Computed Binding Effects of Successive Replacements in a Minibinder Against a Nostocales DUF5615 Domain-Containing Protein

The target is a DUF5615 domain-containing protein from Nostocales.

Target sequence: MNNLRFLADVHISPLTVAALKLKGYDILQSTDLLPNTAADVDILGLARVEGRIIITQDLNFLMLITMNLI

Starting minibinder sequence: SPPDERFTRETVEEFFEELADDPSLTPEEIVERAEDFREWAREGAEELGADEVLDIALGAAIAVLEEHDEPNSPKGAVILALALYAVAELLAQ

In silico complex, binder last:
Amino acid sequence: MNNLRFLADVHISPLTVAALKLKGYDILQSTDLLPNTAADVDILGLARVEGRIIITQDLNFLMLITMNLI
Amino acid sequence: SPPDERFTRETVEEFFEELADDPSLTPEEIVERAEDFREWAREGAEELGADEVLDIALGAAIAVLEEHDEPNSPKGAVILALALYAVAELLAQ
């Protein structure tokens, strides 16, 4: 499972992204691929296309992820 | 409320096993479990440090998913997202 791929939402600290990169994870921030004004549903759609697991600290976004995967 | 047990690889695996084994969990219940896990991880980081808590959380989630043969499933993605939701703030020092 060392091939996990992540997508951090716009609000995740660059320090968190950097720490995960140093541990060897394939991680992008959503603003690498989408405008910083992108809706949560568009970020979720991008994650699905890319096969990436979303990182968020927003409970509403976590709820959206859960509702769309379960 | 957070689990009563110490934050260890074994107890965290048990937490994720419960999520993996329960097909009846609603999104609201999963969010509640994610909040409980985040508080537990925060308490664990006070003792173990953020880096060890991250390693335990991700390692435990991955191990549980591999045991259930679901590493790339939708449920697997939710469990991994929950683990990262809980520990992402600890890395933002």
């Amino acid at each position: 499972m060392n091939n996990l791929r992540f997508l951090a939402d716009v609000h995740i600290s660059p320090l968190t992204v950097a720490a995960l990169k140093l541990k060897g994870y394939d991680i992008l921030q959503s603003t690498d691929l989408l405008p910083n004004t992108a809706a949560d549903v568009d970020i979720l759609g991008l994650a699905r296309v890319e096969g990436r697991i979303i990182i968020t600290q927003d409970l509403n976004f976590l709820m959206l992820i859960t509702m769309n995967l379960i | 409320s957070p689990p009563d047990e110490r934050f260890t690889r074994e107890t965290v695996e048990e937490f994720f096993e419960e999520l993996a084994d329960d097909p009846s969990l609603t999104p609201e219940e999963i969010v509640e479990r994610a909040e409980d896990f985040r508080e537990w991880a925060r308490e664990g980081a006070e003792e173990l440090g953020a880096d060890e808590v991250l390693d335990i959380a991700l390692g435990a989630a991955i191990a549980v998913l591999e045991e259930h043969d679901e590493p790339n499933s939708p449920k697997g993605a939710v469990i991994l997202a929950l683990a990262l939701y809980a520990v992402a703030e600890l890395l933002a020092q």

All structures here, and every gain, loss or neutral effect, are computational estimates, not measurements.

1. The first round makes three replacements in the starting design: glutamate 28 to arginine, leucine 84 to valine and alanine 88 to glutamate. Glu28, on helix 2, lies against target Met63. Leu84 and Ala88 are on helix 4, where Leu84 covers target Phe6 and Ile55, while Ala88 rests on target Gln57 and its backbone hydrogen-bonds to target Thr16. Together the changes are predicted to bind worse, so the starting design remains the best design so far. Arg28 has only slight contact with Met63, and Val84 keeps Ile55 but loses Phe6. Glu88 gains hydrogen bonds to Thr16 and to the backbone of target Ser13, yet the whole binder shifts and Pro27 and Ile30 lose contacts. The smaller valine probably covers less of the oily surface, though the share of each change is unknown.

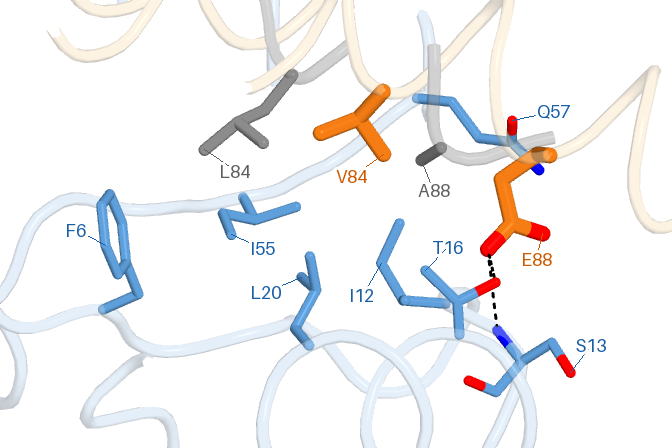
Binder replacements leucine 84 to valine and alanine 88 to glutamate, old side chains gray and new ones orange, with target residues including Phe6, Thr16, Ile55 and Gln57 in blue. The close-ups each come from a single predicted structure, whose polar contacts are dashed; the text goes by what most predictions agree on, which may be fewer bonds.

2. The next replacement is aspartate 51 to serine, on helix 3. Asp51 forms a salt bridge with target Lys23. The change is computed to be unfavorable, and the aspartate stays. Ser51 makes only marginal contact with Lys23, and binder residues Glu66 and Pro71 also lose their contact with target Met1. The likely reason is charge: serine is neutral and cannot pair with a lysine as aspartate does.

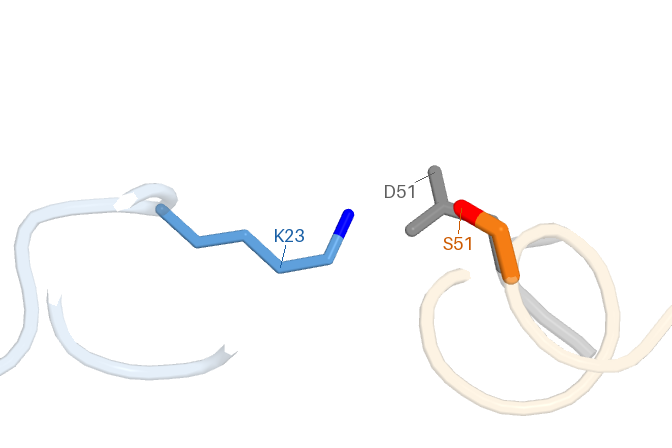
Binder replacement aspartate 51 to serine, shown with target Lys23.

3. Three replacements are tried together: proline 27 to threonine, glutamate 89 to histidine and glutamine 93 to isoleucine. Pro27, on helix 2, sits against target Thr66 and Met67. Glu89, on helix 4, and Gln93, at the chain's end, make only slight contact with target Gln57 and Leu15 respectively. This set is predicted to diminish binding and is not carried forward. Thr27 adds contact with target Met63, and His89 rests on Gln57, but Ile93 touches nothing consistently. Elsewhere, Leu91 loses target Leu20, and Glu66 and Pro71 lose Met1. Those distant losses may outweigh the local gains, but the set does not show which replacement is responsible.

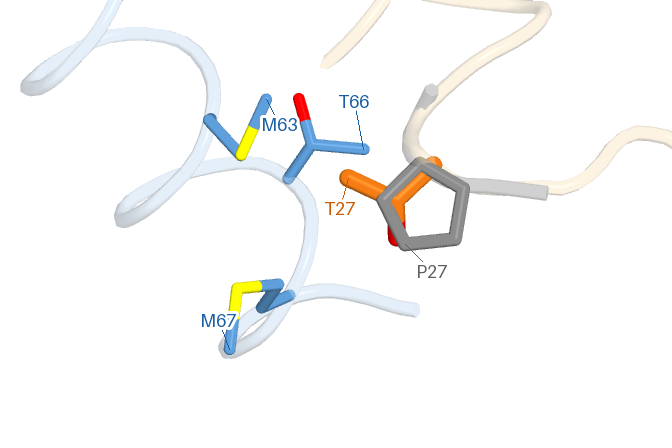
Binder replacement proline 27 to threonine, shown with target Met63, Thr66 and Met67.

4. Arginine 38 to threonine is a single replacement on helix 2. Arg38 has no lasting contact with the target in the best design so far. Even so, the change is predicted to be very harmful, and the arginine is kept. With Thr38 the model no longer settles on a reliable placement of the binder, so no new contacts can be read. The known contacts do not explain so large an effect.

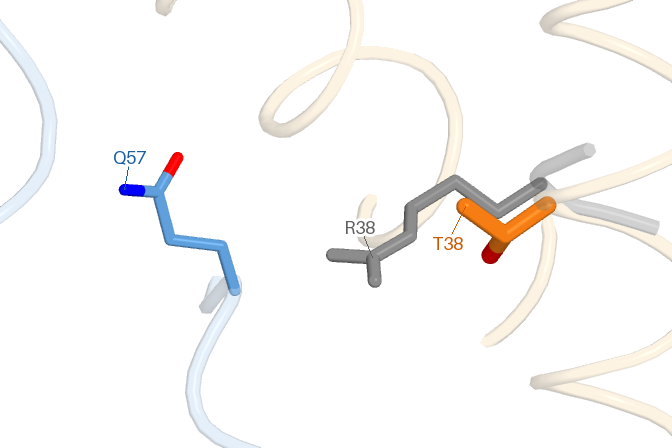
Binder replacement arginine 38 to threonine, shown with target Gln57.

5. This round pairs glutamate 28 to lysine with alanine 88 to serine. Glu28 lies against target Met63; Ala88 touches target Gln57 and offers its backbone to target Thr16. The pair is predicted to bind worse, and neither change is kept. Lys28 still covers Met63. Ser88 hydrogen-bonds with Gln57, but the backbone hydrogen bond to Thr16 is gone, as are contacts from Ile30 to target Ile70 and from Ile62 and Glu66 to Met1. One polar bond probably does not repay those losses, although the pair cannot be separated.

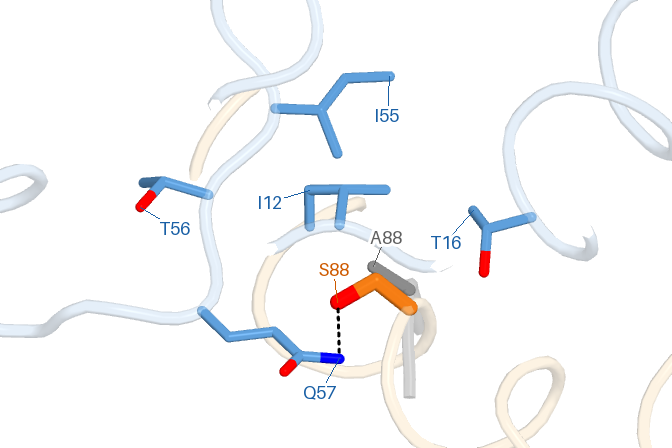
Binder replacement alanine 88 to serine, shown with target Ile12, Thr16, Ile55, Thr56 and Gln57.

6. Tyrosine 85 to asparagine changes one residue on helix 4. Tyr85 covers target Gln57, Leu59 and Leu62. The replacement is computed to be highly unfavorable, and the tyrosine stays. The binder carrying Asn85 has no dependable modelled placement. Asparagine is smaller and more polar and has no aromatic ring, so it is likely a poor substitute beside two leucines.

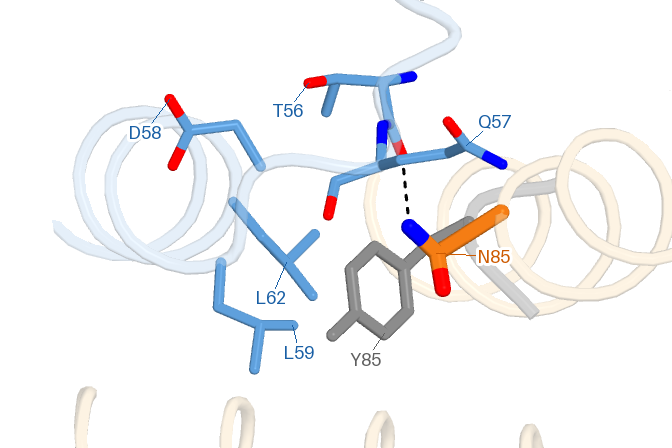
Binder replacement tyrosine 85 to asparagine, shown with target Thr56, Gln57, Asp58, Leu59 and Leu62.

7. Three replacements come together: proline 71 to methionine, leucine 91 to tyrosine and alanine 92 to glutamate. Pro71, in a loop, touches target Met1. Leu91, near the end of helix 4, covers target Thr16 and Leu20, and Ala92, just beyond it, only grazes Ser13 and Thr16. The set is predicted to boost binding strongly and becomes the best design so far. Tyr91 now covers target Leu15, Thr16 and Ala19, and Glu92 hydrogen-bonds with Gln57, while Met71 makes slight contact with target Leu4. This comes despite the loss of the salt bridge between Asp51 and Lys23 and of Ile30's contact with Ile70. The broad aromatic ring and the new polar bond are plausible sources of the gain, but no single change can claim it.

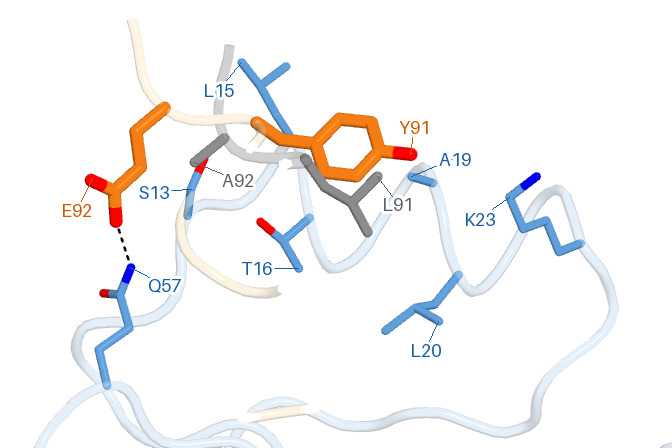
Binder replacements leucine 91 to tyrosine and alanine 92 to glutamate, shown with target residues including Ser13, Leu15, Thr16, Ala19 and Gln57.

8. Glutamate 89 to proline is made on that new design. Glu89, on helix 4, has only slight contact with target Gln57. The replacement is predicted to be harmless, neither helping nor hurting noticeably, and it is not adopted. Pro89 lies more firmly on Gln57, Arg38 hydrogen-bonds to the backbone of Gln57, and Tyr85 and Met71 add contacts with target Asp58 and Leu4. Why these additions bring no predicted gain is not clear from the contacts.

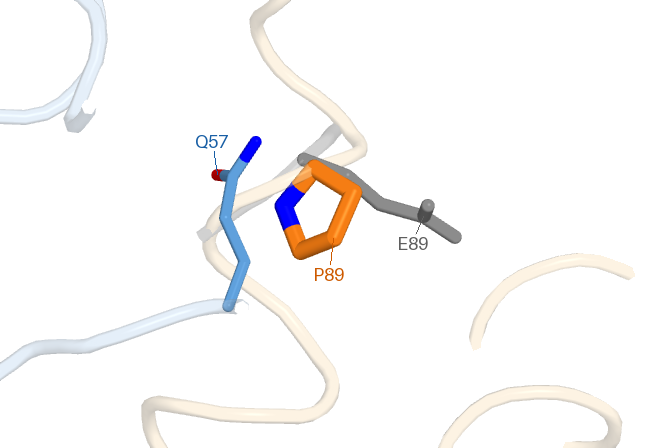
Binder replacement glutamate 89 to proline, shown with target Gln57.

9. Glutamate 66 to isoleucine, on helix 3, is paired with methionine 71 to glutamate, in the following loop. Glu66 grazes target Met1 and Met71 grazes target Leu4. The pair is computed to be neutral, and the best design so far is unchanged. Neither new side chain holds a lasting target contact. On helix 2, Glu28 and Val31 gain contacts while Pro27 and Ile30 lose some. Since the old contacts were slight, little was probably at stake at either position.

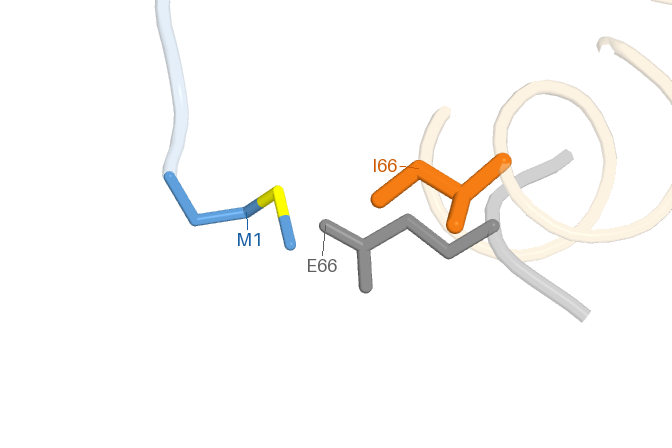
Binder replacement glutamate 66 to isoleucine, shown with target Met1.

10. Here glutamate 35 to serine, on helix 2, is joined by lysine 75 to glutamate, on helix 4. Glu35 lies against target Leu59, and Lys75 makes slight contact with target Ile70. The two are predicted to be harmful together and are dropped. Ser35 only just reaches Leu59, and Glu75 has no lasting contact. Ala88 also loses Gln57, though Glu28 gains Met63 and Ala77 gains target Leu69. Serine's shorter side chain probably covers Leu59 less well, but the effect of Glu75 is not isolated.

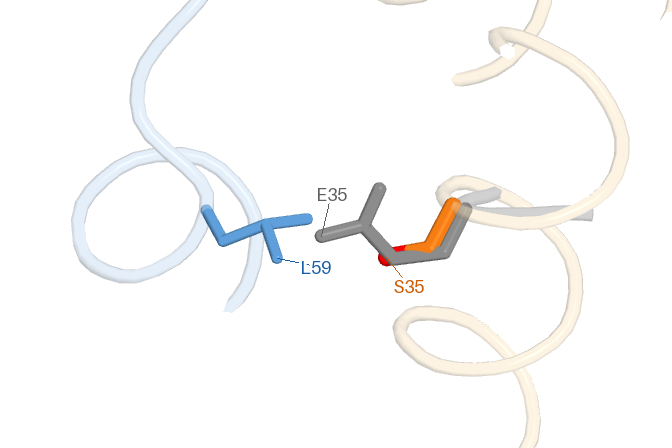
Binder replacement glutamate 35 to serine, shown with target Leu59.

11. Methionine 71 to leucine is tried alone in the loop between helices 3 and 4. Met71 has only slight contact with target Leu4. The replacement is predicted to bind better and is carried forward. Leu71 rests firmly against Leu4, and Asp55 adds contact with Lys23. A compact, oily side chain beside another leucine is a likely reason.

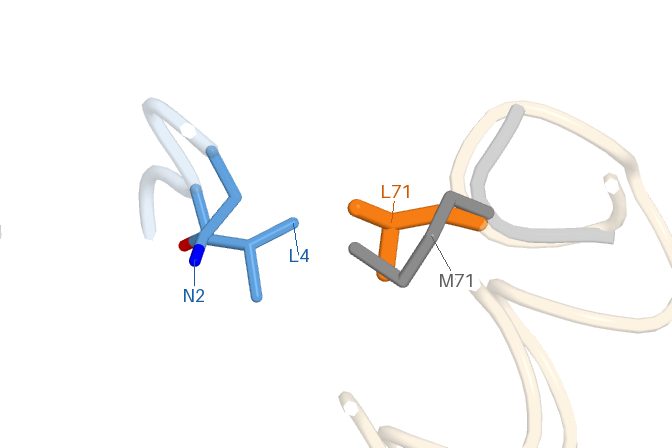
Binder replacement methionine 71 to leucine, shown with target Asn2 and Leu4.

12. Glutamate 89 to proline returns, now alongside Leu71. Glu89 still only grazes target Gln57. Once more the change is computed to make no real difference, and glutamate is retained. Pro89 lies on Gln57, Arg38 again hydrogen-bonds to that residue's backbone, and Ile62 and Tyr85 gain contacts with target Tyr25 and Asp58. The position appears tolerant, perhaps because glutamate contributes little there.

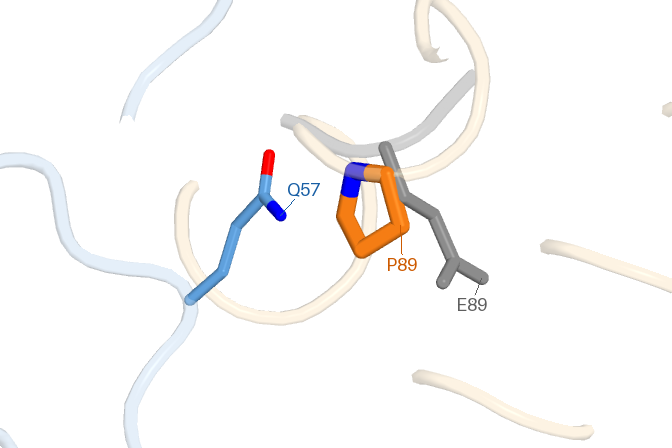
Binder replacement glutamate 89 to proline in the design carrying Leu71, shown with target Gln57.

13. Leucine 54 to isoleucine alters helix 3. Leu54 covers target Leu20 and Lys23. The effect is predicted to be neutral, so leucine stays. Ile54 keeps Lys23 but loses Leu20, Tyr91 loses Leu15, and the backbone of Asp51 gains a hydrogen bond to Lys23. The two side chains are equally oily and similar in size, which may be why the exchange costs so little.

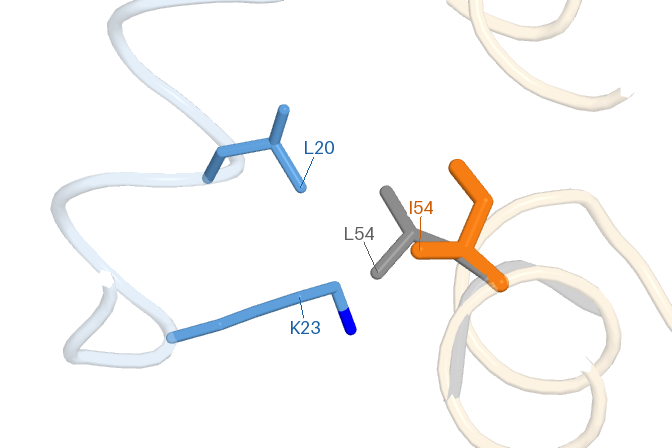
Binder replacement leucine 54 to isoleucine, shown with target Leu20 and Lys23.

14. Three replacements are combined: valine 53 to alanine and isoleucine 62 to glutamate, both on helix 3, and tyrosine 91 to leucine on helix 4. Val53 has no lasting target contact, Ile62 lies on target Leu4, and Tyr91 covers Leu15, Thr16 and Ala19. The set is predicted to bind much worse and is rejected. Glu62 only grazes the target's first residues, and Leu91 keeps Thr16 and Ala19 but loses Leu15. Val31 and Leu54 also lose contacts with Leu59 and Leu20. A charge at position 62 near Leu4 and the loss of the aromatic ring at 91 could both contribute; the set does not separate them.

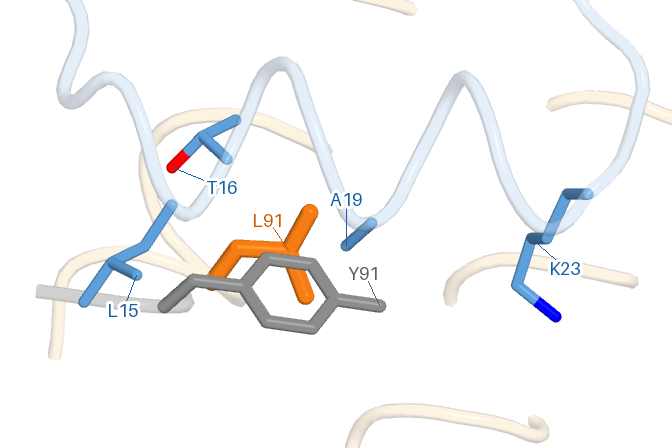
Binder replacement tyrosine 91 to leucine, shown with target Leu15, Thr16, Ala19 and Lys23.

15. Leucine 71 to phenylalanine revisits the loop. Leu71 rests on target Leu4. This single change is computed to be strongly unfavorable, and leucine is kept. Phe71 still covers Leu4, and Ile30 gains Ile70, but Val31 loses Leu59 and Asp55 loses its added contact with Lys23. Because the local contact survives, the larger ring may simply be too bulky here.

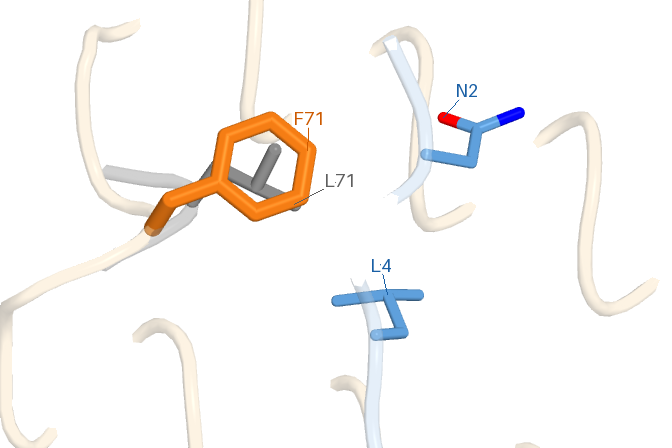
Binder replacement leucine 71 to phenylalanine, shown with target Asn2 and Leu4.

16. Valine 31 to alanine, on helix 2, is paired with isoleucine 62 to serine, on helix 3. Val31 covers target Leu59 and Met63, and Ile62 lies on Leu4. The pair is predicted to be helpful and becomes the best design so far. Ala31 keeps Met63 but not Leu59, Ser62 just brushes Leu4, and Leu71 loses its firm hold on Leu4. The one gain is Ile30 against target Leu62. Smaller side chains may let the helices settle better, but the contacts alone do not account for the improvement.

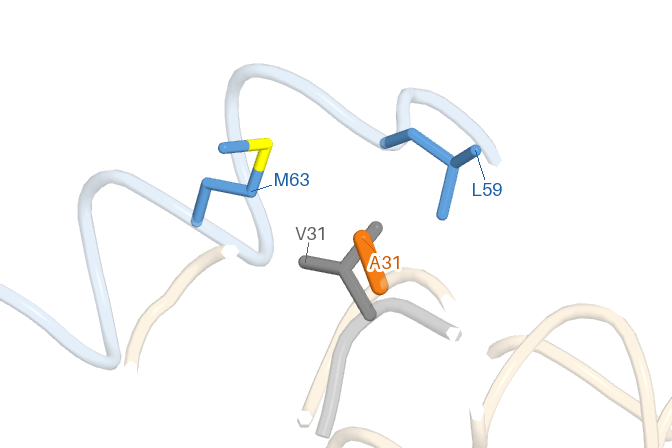
Binder replacement valine 31 to alanine, shown with target Leu59 and Met63.

17. Valine 78 to isoleucine is a small enlargement on helix 4. Val78 covers target Thr66, Leu69 and Ile70. It is predicted to diminish binding, and valine remains. Ile78 touches the same target residues, so the contacts do not show the cause; the extra bulk may fit less comfortably.

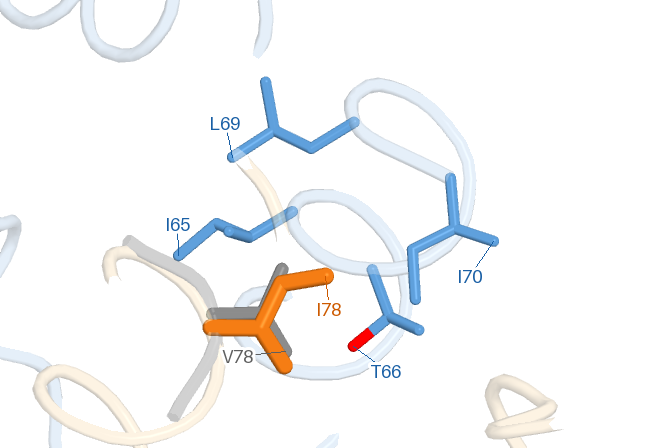
Binder replacement valine 78 to isoleucine, shown with target Ile65, Thr66, Leu69 and Ile70.

18. Isoleucine 30 to lysine, on helix 2, is combined with glutamate 89 to glycine, on helix 4. Ile30 covers target Leu62 and Thr66, while Glu89 only grazes Gln57. The combination is predicted to be very harmful and is discarded. Lys30 keeps Thr66 but loses Leu62, and Gly89 still only grazes Gln57. Pro27 loses Met63 and Thr66, and Glu35 loses Leu59. A charged side chain is probably ill suited to the oily surface around Leu62, though glycine's share is unknown.

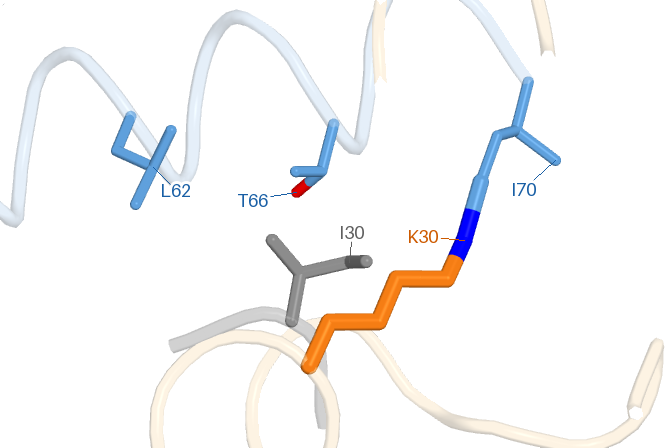
Binder replacement isoleucine 30 to lysine, shown with target Leu62, Thr66 and Ile70.

19. This round joins proline 27 to threonine, aspartate 55 to isoleucine and alanine 88 to leucine. Pro27 covers target Met63, Thr66 and Met67; Asp55, on helix 3, forms a salt bridge with Lys23; Ala88 touches Gln57 and its backbone hydrogen-bonds to Thr16. Together they are computed to be highly unfavorable, and none is kept. The model gives no trustworthy placement for the altered binder. Isoleucine cannot replace aspartate's charge opposite Lys23, a likely part of the loss, but the three effects remain entangled.

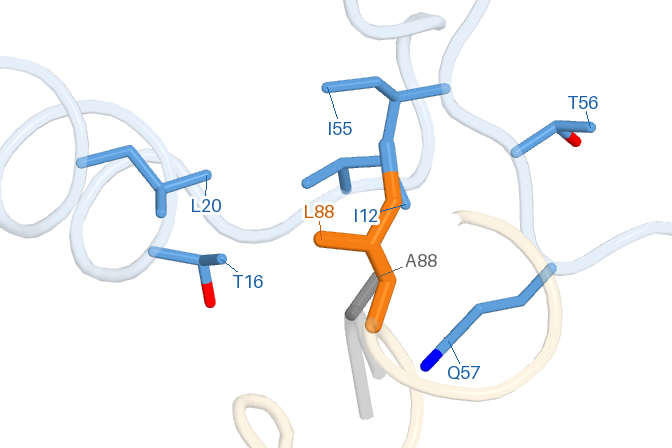
Binder replacement alanine 88 to leucine, shown with target residues including Ile12, Thr16, Leu20, Ile55 and Gln57.

The best design overall is the one from round 16, predicted to bind much better than the starting design. It differs from the start by Ala31, Ser62, Leu71, Tyr91 and Glu92.

Final binder sequence: SPPDERFTRETVEEFFEELADDPSLTPEEIAERAEDFREWAREGAEELGADEVLDIALGAASAVLEEHDELNSPKGAVILALALYAVAELYEQ

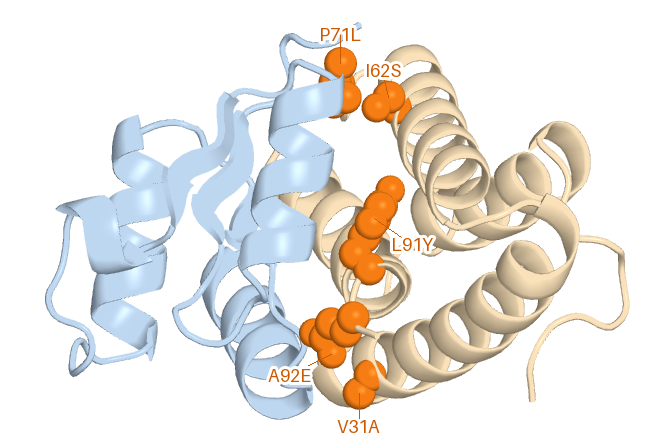
The whole final complex, with the target pale blue, the binder pale orange and the side chains that differ from the start as orange spheres.

What this target wants from a binder, as far as the predictions show, is an oily face with a few well-placed polar contacts. On helix 4, they favor an aromatic residue at 85, against target Gln57, Leu59 and Leu62, and valine rather than isoleucine at 78, against Thr66, Leu69 and Ile70. Tyrosine at 91 suits Thr16 and Ala19, and glutamate at 92 can bond with Gln57, though both arrived in a group. Alanine at 88 looks safest: serine, glutamate and leucine all appear only in losing combinations.

On helix 2, the predictions favor keeping oily Ile30 near Leu62 and Thr66, and Pro27 near Met63, Thr66 and Met67, although their replacements were never tested alone. Alanine at 31 is acceptable beside Met63. Arg38 should stay even though its role is unexplained.

On helix 3, acidic residues at 51 and 55 suit Lys23. The evidence is clearer for 51, where serine alone is unfavorable, although its salt bridge is not essential in every context. Leucine and isoleucine serve about equally at 54. Serine at 62 is part of a favorable pair, while glutamate there belongs to a strongly unfavorable set. In the loop at 71, leucine is favored over both methionine and the bulkier phenylalanine.

The changes to avoid are a small polar residue at 85, extra bulk at 71 or 78, and, more tentatively, a positive charge at 30. Position 89 is more forgiving, at least of proline.